# Walking through a computed minibinder design against a thioredoxin fold protein

The target is a thioredoxin fold domain-containing protein from the archaeon Halobaculum, and the binder is a minibinder of 89 residues.

Target sequence: MSVRLKDFYADWCGPCKTQDPILEELEEEYPDVDFEKVDVEEEQDIANQYQVRSLPTLVVENDDGVVERFVGVTQREDIEEALSSAGA

Starting binder sequence: SLREEMIKLFLRVARFLLKQEEAETARGFLKGVLGTPGQRRELKRKAKEAGGDVEKIFDEMVDIAENMNDLEEIKKALRKIIEKLEAMQ

Predicted starting complex, target first:
Amino acid sequence: MSVRLKDFYADWCGPCKTQDPILEELEEEYPDVDFEKVDVEEEQDIANQYQVRSLPTLVVENDDGVVERFVGVTQREDIEEALSSAGA
Amino acid sequence: SLREEMIKLFLRVARFLLKQEEAETARGFLKGVLGTPGQRRELKRKAKEAGGDVEKIFDEMVDIAENMNDLEEIKKALRKIIEKLEAMQ
């Protein structure tokens, strides 16, 4: 099961900067999970496909599709639960 | 300078928000610019330092985020903000 976390962000997004260190720690702890940053200014079509309407938005997905999405700054514990549910 | 950086930032943001096709999305992204309550206070402080005209535009952006629910009203406000910012460059 391939597990991915999409981090929808923008350079001007203050709360995204709060989210960043949490994701950096998780990336070190989950080397088999693909942590992908998606800049909503550069990748508007992808942001639209995932119906992203505010930032940050995290999407945890696997080969079966979206497992969980989070709107706003999300604590590591909730992200870890989603990663586990996805097969990480 | 702070003033030049803030004018460029607000222009970049306003132009990006103008592309949105739903009021909820434009407001949601704008709230990301304004940030948490602490980040918003810091951004307002920087806008005030950059100039009274810059601070007024910041206040207009807050008004859009907090009070406007109609996409066409939001877009009209954003176009006026862009016009003001372009004149300030």

The binding site on the target is a patch of loops and helix ends. It includes Asp11, Trp12, Cys13, Gly14 and Pro15, then Val40, Glu41 and Gln44, and finally Val52, Arg53, Ser54 and Leu55. The stretch from Trp12 to Cys16 is the Trp-Cys-Gly-Pro-Cys motif, the classic redox active site of thioredoxins. Chemically, the patch offers a large exposed aromatic ring (Trp12), acidic residues (Asp11 and Glu41), a basic one (Arg53), and some greasy surface around Val40, Val52 and Leu55.

The starting binder meets this patch mainly with its first two helices. On helix 1, Arg12 forms salt bridges with target Asp11 and Glu41, Val13 touches Trp12, and Phe16 lies across Trp12, Val40, Glu41 and Gln44. In the loop that follows, Glu22 pairs with Arg53. On helix 2, Glu24 and Thr25 rest against Arg53, Phe29 covers Trp12 and the stretch from Val52 to Leu55, Gly32 shares a backbone-to-backbone hydrogen bond with Gly14, and Val33 touches Trp12. On helix 3, the side chain of Gln39 hydrogen-bonds to the backbone of Gly14.

Both the structures and the verdicts on binding below come from computation, with each complex predicted and its interface scored, and nothing here is measured in a laboratory. Each trial is compared with the best design so far, and a change is kept only if its trial beats that design.

1. The first trial makes three changes in the binder, Arg12Ile + Phe16Gln + Val33Ile. Arg12 holds the salt bridges to target Asp11 and Glu41, Phe16 covers Trp12 and its neighbors, and Val33 touches Trp12. Scored together, the verdict is a predicted loss, and a large one, so the starting design stays the best so far. The variant's predicted pose is too uncertain to read new contacts from. A likely factor is that isoleucine has no charge to offer the two target acids, though the trial can't separate the three changes.

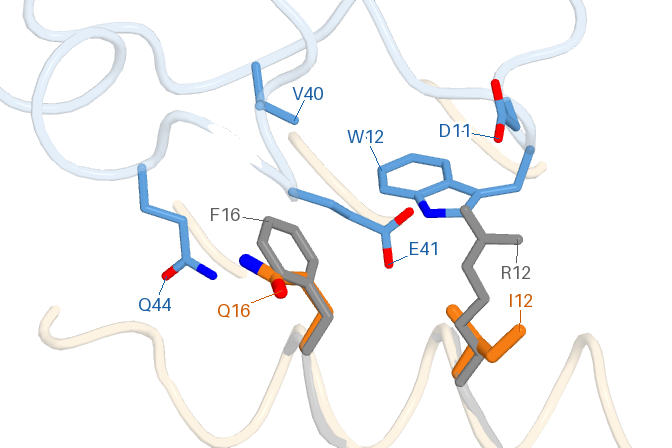
Close-up of Arg12Ile and Phe16Gln laid onto the earlier design's pose, with old side chains in gray, new ones in orange, and target residues Asp11, Trp12, Val40, Glu41 and Gln44 in blue. Here and below, any dashes link polar atoms that lie close in one sampled model; a bond that most other predictions lack is treated as absent in the text.

2. This trial makes one change, Thr36Ala, in the loop after helix 2. Thr36 has only a slight contact with target Pro15. The effect of Thr36Ala on predicted binding is detrimental, and the change is dropped. Ala36 shows no lasting contact with the target. Alanine is smaller and lacks threonine's hydroxyl, but so slight a contact hardly explains the loss.

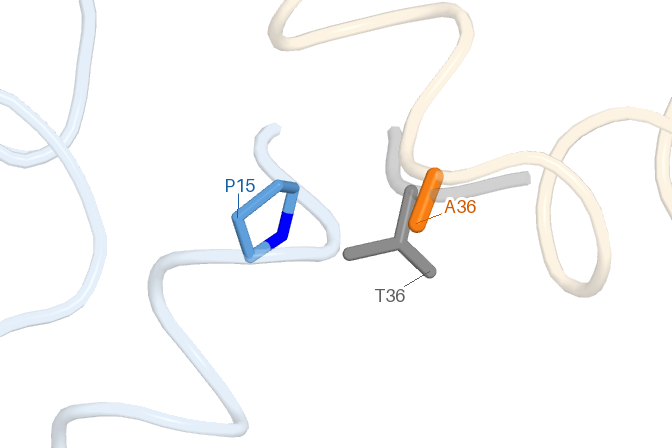
Close-up of Thr36Ala beside target Pro15.

3. Here the changes are Arg12Tyr + Phe16Trp + Glu22Leu. The old residues are the arginine paired with target Asp11 and Glu41, the phenylalanine over Trp12, and the loop glutamate paired with Arg53. One would expect this variant to bind the target much more weakly than the best design so far, which therefore stands. No trustworthy pose emerges, so the new contacts remain unknown. Two of the three changes remove a charge that faces an opposite charge on the target, which may contribute.

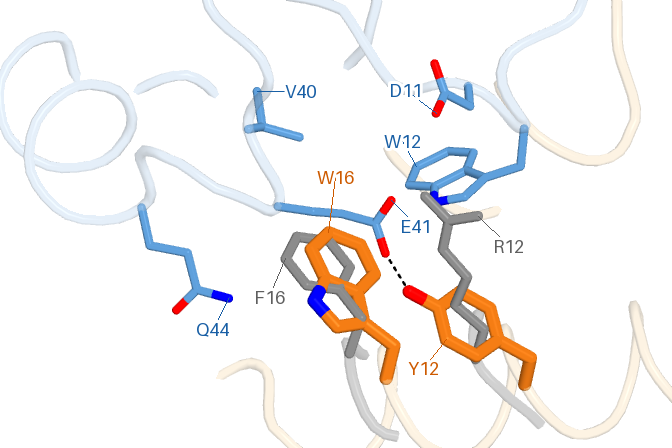
Close-up of Arg12Tyr and Phe16Trp near target residues Asp11, Trp12, Val40, Glu41 and Gln44.

4. The next trial combines Phe16Glu + Glu22Lys + Phe29Leu. Phe16 and Phe29 are the two large aromatics at the interface, both touching target Trp12, while Glu22 forms a salt bridge with Arg53. With these changes, the binder likely ranks far below the best design so far, and none is kept. The predicted pose is again unreliable. Lysine at position 22 would set a positive charge near the positive Arg53, and glutamate at 16 would set a negative one near Glu41, so repulsion is a plausible part of the problem.

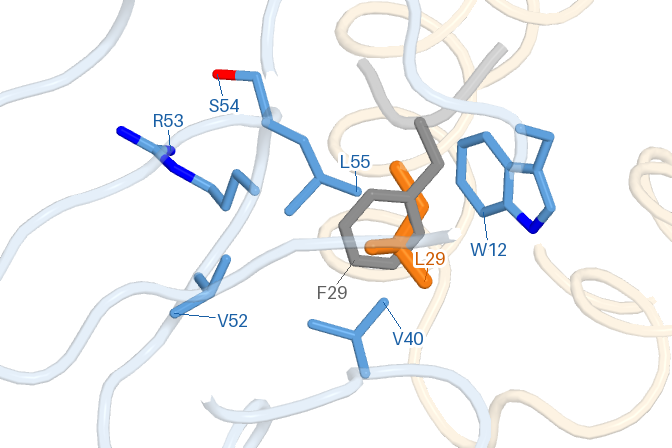
Close-up of Phe29Leu near target residues Trp12, Val40, Val52, Arg53, Ser54 and Leu55.

5. This trial makes the changes Val13Ile + Gly32Met + Gly35Met. Val13 touches target Trp12, Gly32 shares the backbone hydrogen bond with Gly14, and Gly35, in the loop after helix 2, only brushes Pro15. Predicted affinity turns out lower, and the starting design remains the best so far. Ile13 still touches Trp12, and Met32 reaches Trp12, Cys13, Pro15 and Leu55, while Met35 finds no steady partner. Thr25 gains a hydrogen bond to Arg53, but Phe29 loses Trp12 and the Gly32 backbone bond is gone. Methionine is far bulkier than glycine, so crowding may outweigh the added contacts.

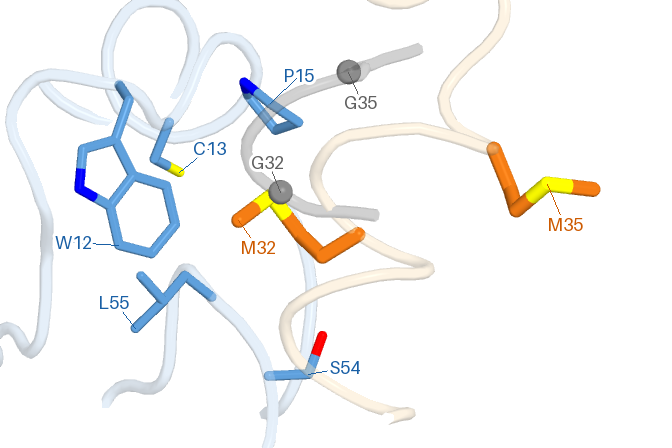
Close-up of Gly32Met and Gly35Met near target residues Trp12, Cys13, Pro15, Ser54 and Leu55.

6. The changes are Val13Gly + Glu22Leu + Phe29Ile. Val13 touches target Trp12, Glu22 pairs with Arg53, and Phe29 spans Trp12 and Val52 to Leu55. The interaction between the target and this variant benefits, according to the prediction, and all three changes are carried forward. Gly13 and Leu22 keep only faint contacts with Trp12 and Arg53. Ile29 touches Trp12, Ser54 and Leu55, and its backbone bonds with that of Arg53. Elsewhere, Leu9 now meets Trp12, Val33 adds Cys13, and the backbone of Gly28 hydrogen-bonds to Ser54. These new contacts may offset the lost salt bridge, but which change deserves the credit is unclear.

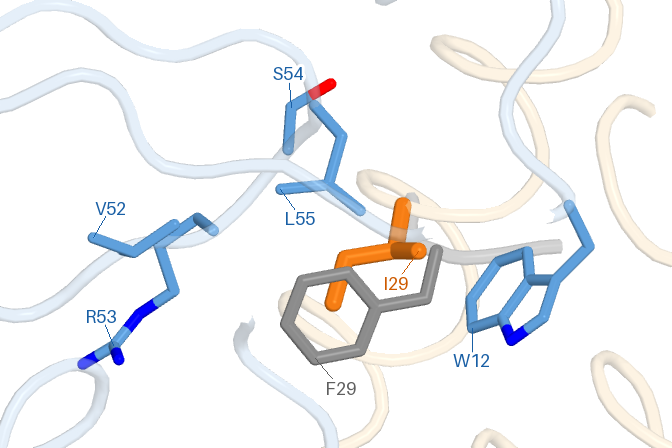
Close-up of Phe29Ile near target residues Trp12, Val52, Arg53, Ser54 and Leu55.

7. From this new best design, the trial makes Lys19Ser + Thr25Glu + Ile29Met. Lys19, on helix 1, lightly touches target Gln44, Thr25 contacts and hydrogen-bonds to Arg53, and Ile29 holds the contacts just described. Scored as a set, the verdict is a large predicted loss, and the changes are dropped. The pose can't be trusted in detail. Glutamate at 25 should suit the positive Arg53 on charge alone, so simple electrostatics doesn't account for the result.

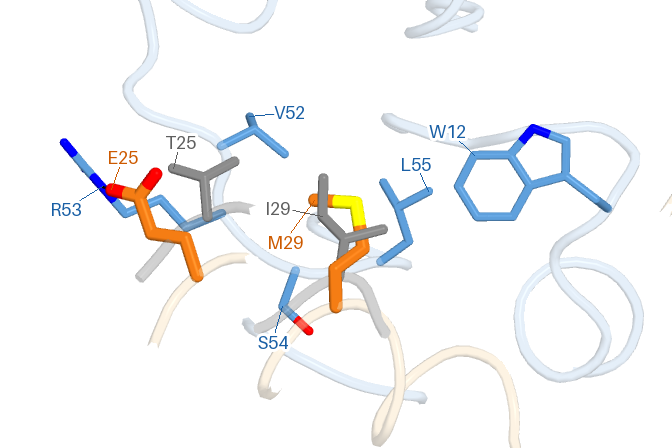
Close-up of Ile29Met and Thr25Glu near target residues Trp12, Val52, Arg53, Ser54 and Leu55.

8. A single change follows, Leu9Phe, on helix 1. Leu9 touches target Trp12. The effect on predicted binding is strongly detrimental, so Leu9 stays. Phe9 still meets Trp12, and Leu17 now does too, while Val33 loses Leu55. These contacts don't explain so large a drop. Phenylalanine is bulkier than leucine, and a poor fit is possible, but that is only a guess.

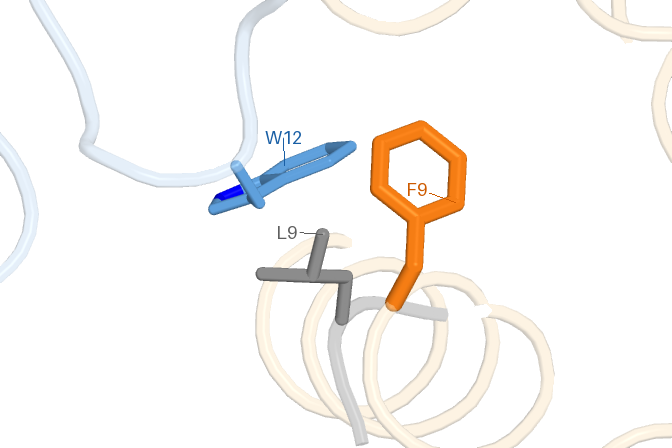
Close-up of Leu9Phe beside target Trp12.

9. This trial makes Ile29Tyr + Gly32Ala + Val33Phe, all on helix 2. Ile29 touches target Trp12, Ser54 and Leu55 and shares a backbone bond with Arg53, Gly32 lies lightly near Pro15, Ser54 and Leu55, and Val33 meets Trp12, Cys13 and Leu55. One would expect this variant to bind the target more tightly than the best design so far, and it takes that place. Tyr29 reaches Val40 and everything from Val52 to Leu55, Ala32 sits against Leu55, and Phe33 faces Trp12. Leu22 now touches Arg53, and Gln39 regains its hydrogen bond to the backbone of Gly14, while Leu9 loses Trp12 and Gly28 loses its bond to Ser54. The larger aromatic side chains probably cover more of the greasy surface, though the three changes aren't separated.

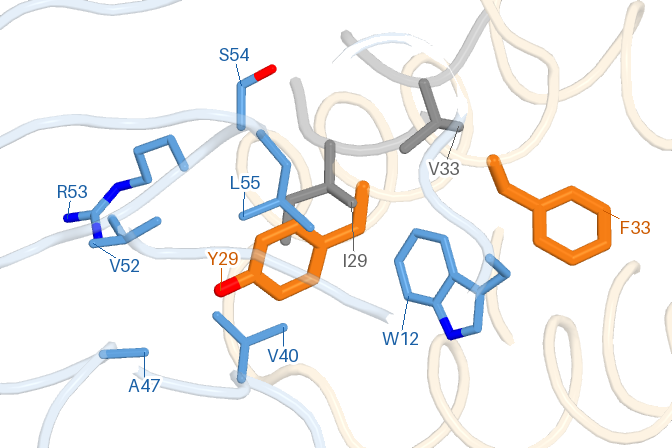
Close-up of Ile29Tyr and Val33Phe near target residues Trp12, Val40, Ala47, Val52, Arg53, Ser54 and Leu55.

10. The changes are Leu22Asp + Gly28Asn + Tyr29Phe. Leu22 rests against target Arg53, Gly28 lightly touches Arg53 and Ser54, and Tyr29 covers Val40 and Val52 to Leu55. With these changes, the binder likely ranks below the best design so far, which is kept. Asp22 does form a salt bridge with Arg53, and the Asn28 side chain hydrogen-bonds to that residue's backbone. Ala32 exchanges Leu55 for Cys13 and a backbone bond with Gly14. Against this, Phe29 no longer reaches Val40 or Val52, and Glu24 loses Arg53. Phenylalanine lacks tyrosine's hydroxyl, which may matter here, but the trial doesn't isolate it.

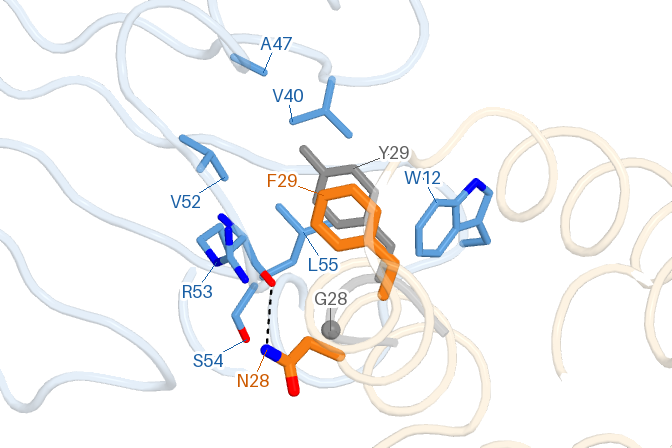
Close-up of Tyr29Phe and Gly28Asn near target residues Trp12, Val40, Ala47, Val52, Arg53, Ser54 and Leu55.

11. Now the trial is Phe33Trp + Gly35Ser + Gln39Thr. Phe33 faces target Trp12, Gly35 grazes Pro15, and the Gln39 side chain bonds to the backbone of Gly14. Predicted affinity turns out much lower, and nothing is carried forward. Trp33 still meets Trp12 and Ser35 still grazes Pro15, but Thr39 has no steady contact and Arg12 no longer touches Trp12. Threonine is shorter than glutamine, so it may simply fail to reach Gly14.

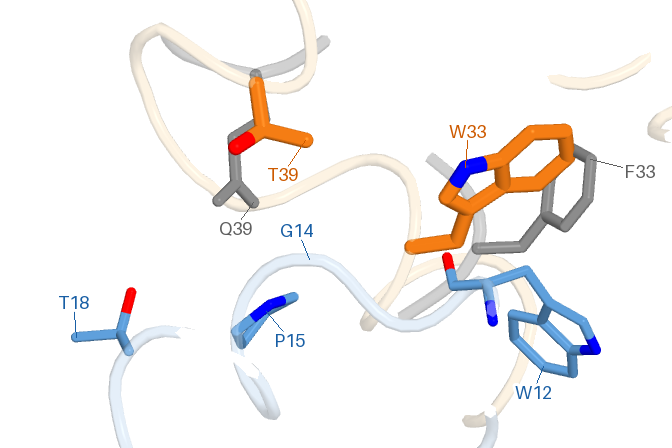
Close-up of Gln39Thr and Phe33Trp near target residues Trp12, Gly14, Pro15 and Thr18.

12. This trial makes Phe16Met + Gly28Thr + Gln39Glu. Phe16 covers target Trp12, Val40, Glu41 and Gln44, Gly28 lies lightly by Arg53 and Ser54, and Gln39 bonds to the Gly14 backbone. The modelled interaction between the target and this variant suffers badly, and the best design so far stands. Its contacts can't be read with confidence. Methionine is greasy but has no aromatic ring to set against Trp12, which may be one factor among the three changes.

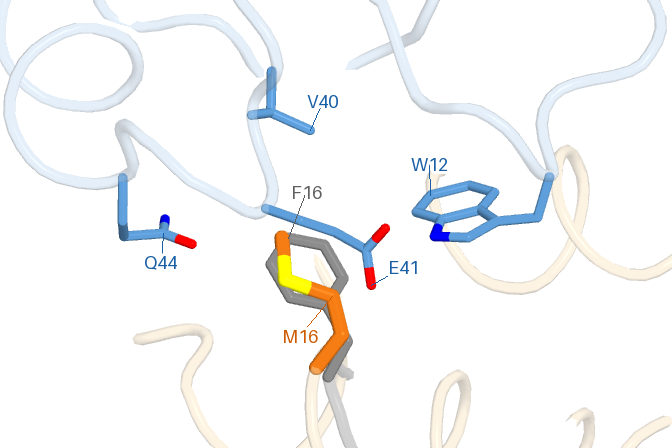
Close-up of Phe16Met near target residues Trp12, Val40, Glu41 and Gln44.

13. One change is made, Tyr29Trp, at the center of helix 2. Tyr29 touches target Val40, Val52, Arg53, Ser54 and Leu55. Scored alone, the verdict is a large predicted loss, and Tyr29 stays. The model gives no dependable placement for the new side chain. Tryptophan is aromatic too, but larger and without the phenol hydroxyl, so size or polarity could be at fault.

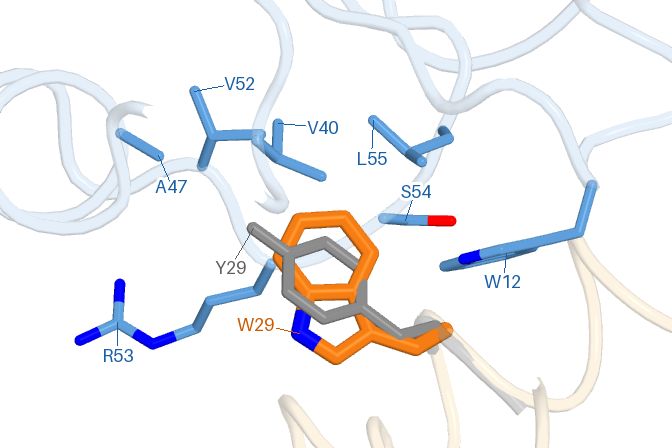
Close-up of Tyr29Trp near target residues Trp12, Val40, Ala47, Val52, Arg53, Ser54 and Leu55.

14. The changes are Arg12Lys + Glu24Gln + Gln39Trp. Arg12 pairs with target Asp11 and Glu41 and touches Trp12, Glu24 pairs with Arg53, and Gln39 bonds to the Gly14 backbone. The effect on predicted binding is strongly detrimental, and all three are dropped. Lys12 keeps Glu41 but not Asp11, Gln24 touches Arg53 without a salt bridge, and Trp39 lies against Gly14 and Lys17. Tyr29 gains Trp12 and a hydrogen bond to the backbone of Val52, while Leu22 loses Arg53. Neutral glutamine can't form glutamate's salt bridge, so weakened charge pairing is a reasonable partial explanation.

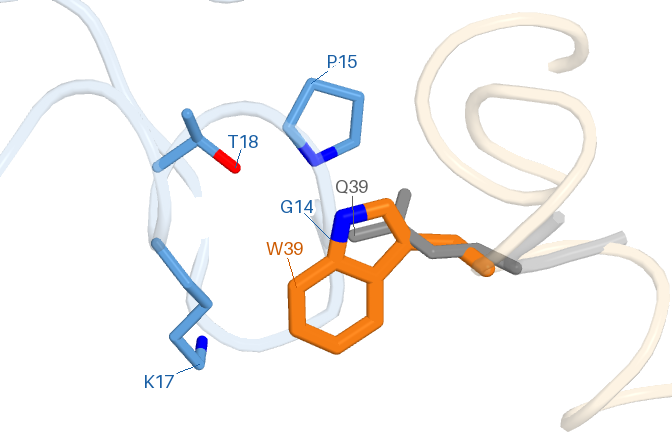
Close-up of Gln39Trp near target residues Gly14, Pro15, Lys17 and Thr18.

15. Here the trial is Phe16Lys + Glu24Asp + Tyr29Trp. Phe16 covers target Trp12, Val40, Glu41 and Gln44, Glu24 pairs with Arg53, and Tyr29 spans Val40 and Val52 to Leu55. One would expect this variant to bind the target much more weakly than the best design so far, and it is set aside. The pose is too doubtful to interpret. Tyr29Trp is already costly by itself in trial 13, so it probably contributes here, while the shares of the other two remain unknown.

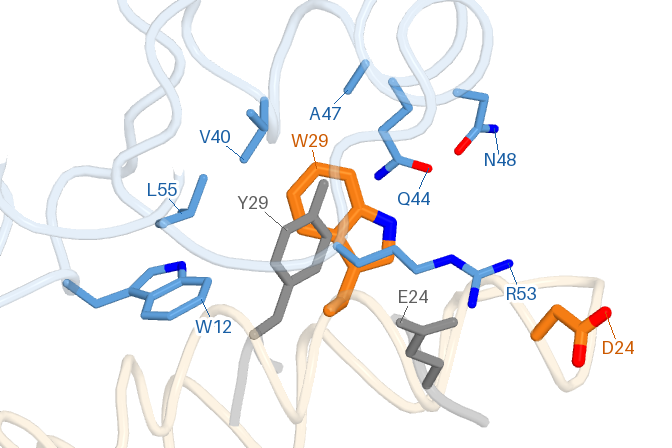
Close-up of Tyr29Trp and Glu24Asp near target residues Trp12, Val40, Gln44, Ala47, Asn48, Arg53 and Leu55.

16. A single change, Gly13Val, returns helix 1 to the residue it has in the starting design. Gly13 has no steady contact with the target. With Gly13Val, the binder likely ranks above the best design so far and replaces it. Val13 touches target Trp12, and Ala32 adds a contact with Cys13. A greasy side chain facing the exposed tryptophan is the simplest explanation. It also suggests that Val13Gly isn't what helps in trial 6, although the surrounding residues differ.

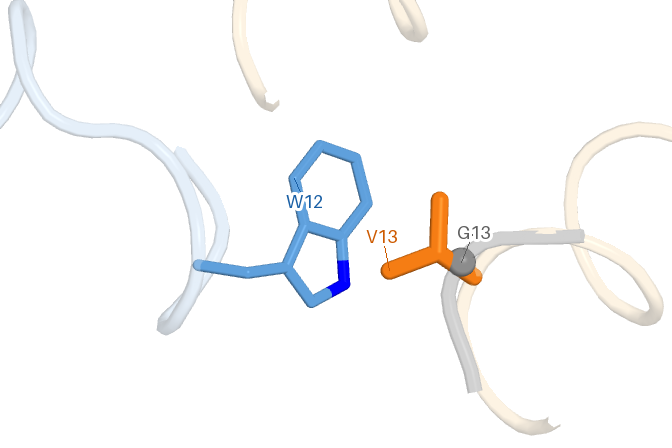
Close-up of Gly13Val beside target Trp12.

17. The changes are Val13Leu + Lys19His + Ala32Phe. Val13 touches target Trp12, Lys19 brushes Gln44, and Ala32 sits against Cys13 and Leu55. Predicted affinity turns out much lower, and the changes are not kept. No reliable pose is available. Phenylalanine is far larger than alanine, so it may not fit where Ala32 sits, but the three changes can't be told apart.

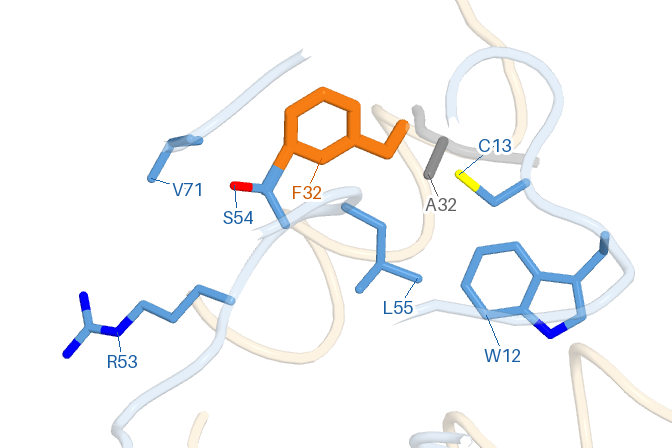
Close-up of Ala32Phe near target residues Trp12, Cys13, Arg53, Ser54, Leu55 and Val71.

The best design overall is the one from trial 16. It differs from the starting binder by Glu22Leu + Phe29Tyr + Gly32Ala + Val33Phe, and it is predicted to bind far better.

Final binder sequence: SLREEMIKLFLRVARFLLKQELAETARGYLKAFLGTPGQRRELKRKAKEAGGDVEKIFDEMVDIAENMNDLEEIKKALRKIIEKLEAMQ

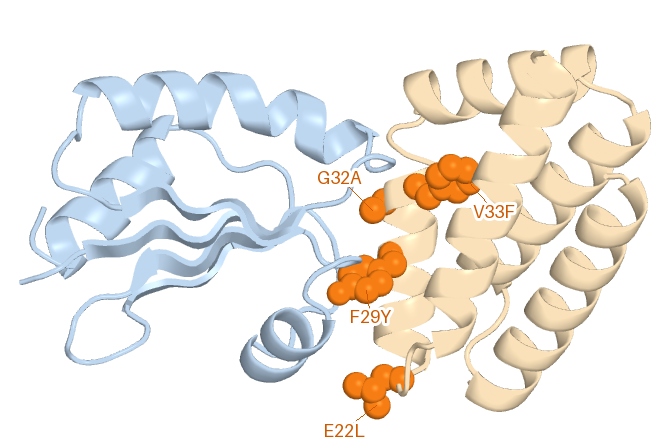
The whole final complex, with the target in pale blue, the binder in pale orange, and the side chains that differ from the start as orange spheres.

What does this target want from a binder? The predictions favor a greasy, partly aromatic face over Trp12 and Leu55, framed by well-placed charges. Position 29 carries much of it. Tyrosine is the best residue found there, and tryptophan is clearly unfavorable even alone. Position 13 wants a modest greasy side chain, since valine beats glycine in a direct test. Leu9 is also best left alone, because phenylalanine there is costly by itself, for reasons the contacts don't show. So is Thr36, where alanine alone is worse.

The other lessons are less certain, because those changes came in groups. Phe16 is worth keeping, as every trial that replaces it, whether with a polar, charged, greasy or larger aromatic residue, is predicted to lose heavily. Phe33 and the small Ala32 belong to a winning combination, and bulkier residues at either position appear only in losing ones. Gln39, which bonds to the Gly14 backbone, has no successful replacement.

For charge, the predictions favor Arg12 facing Asp11 and Glu41, and Glu24 facing Arg53. Yet a salt bridge isn't valuable everywhere. Leucine at position 22 belongs to a winning set, and the set that restores an acid there loses. The things to avoid are therefore extra bulk where the fit seems tight, lost charge partners at positions 12 and 24, and the assumption that more contacts always mean better binding.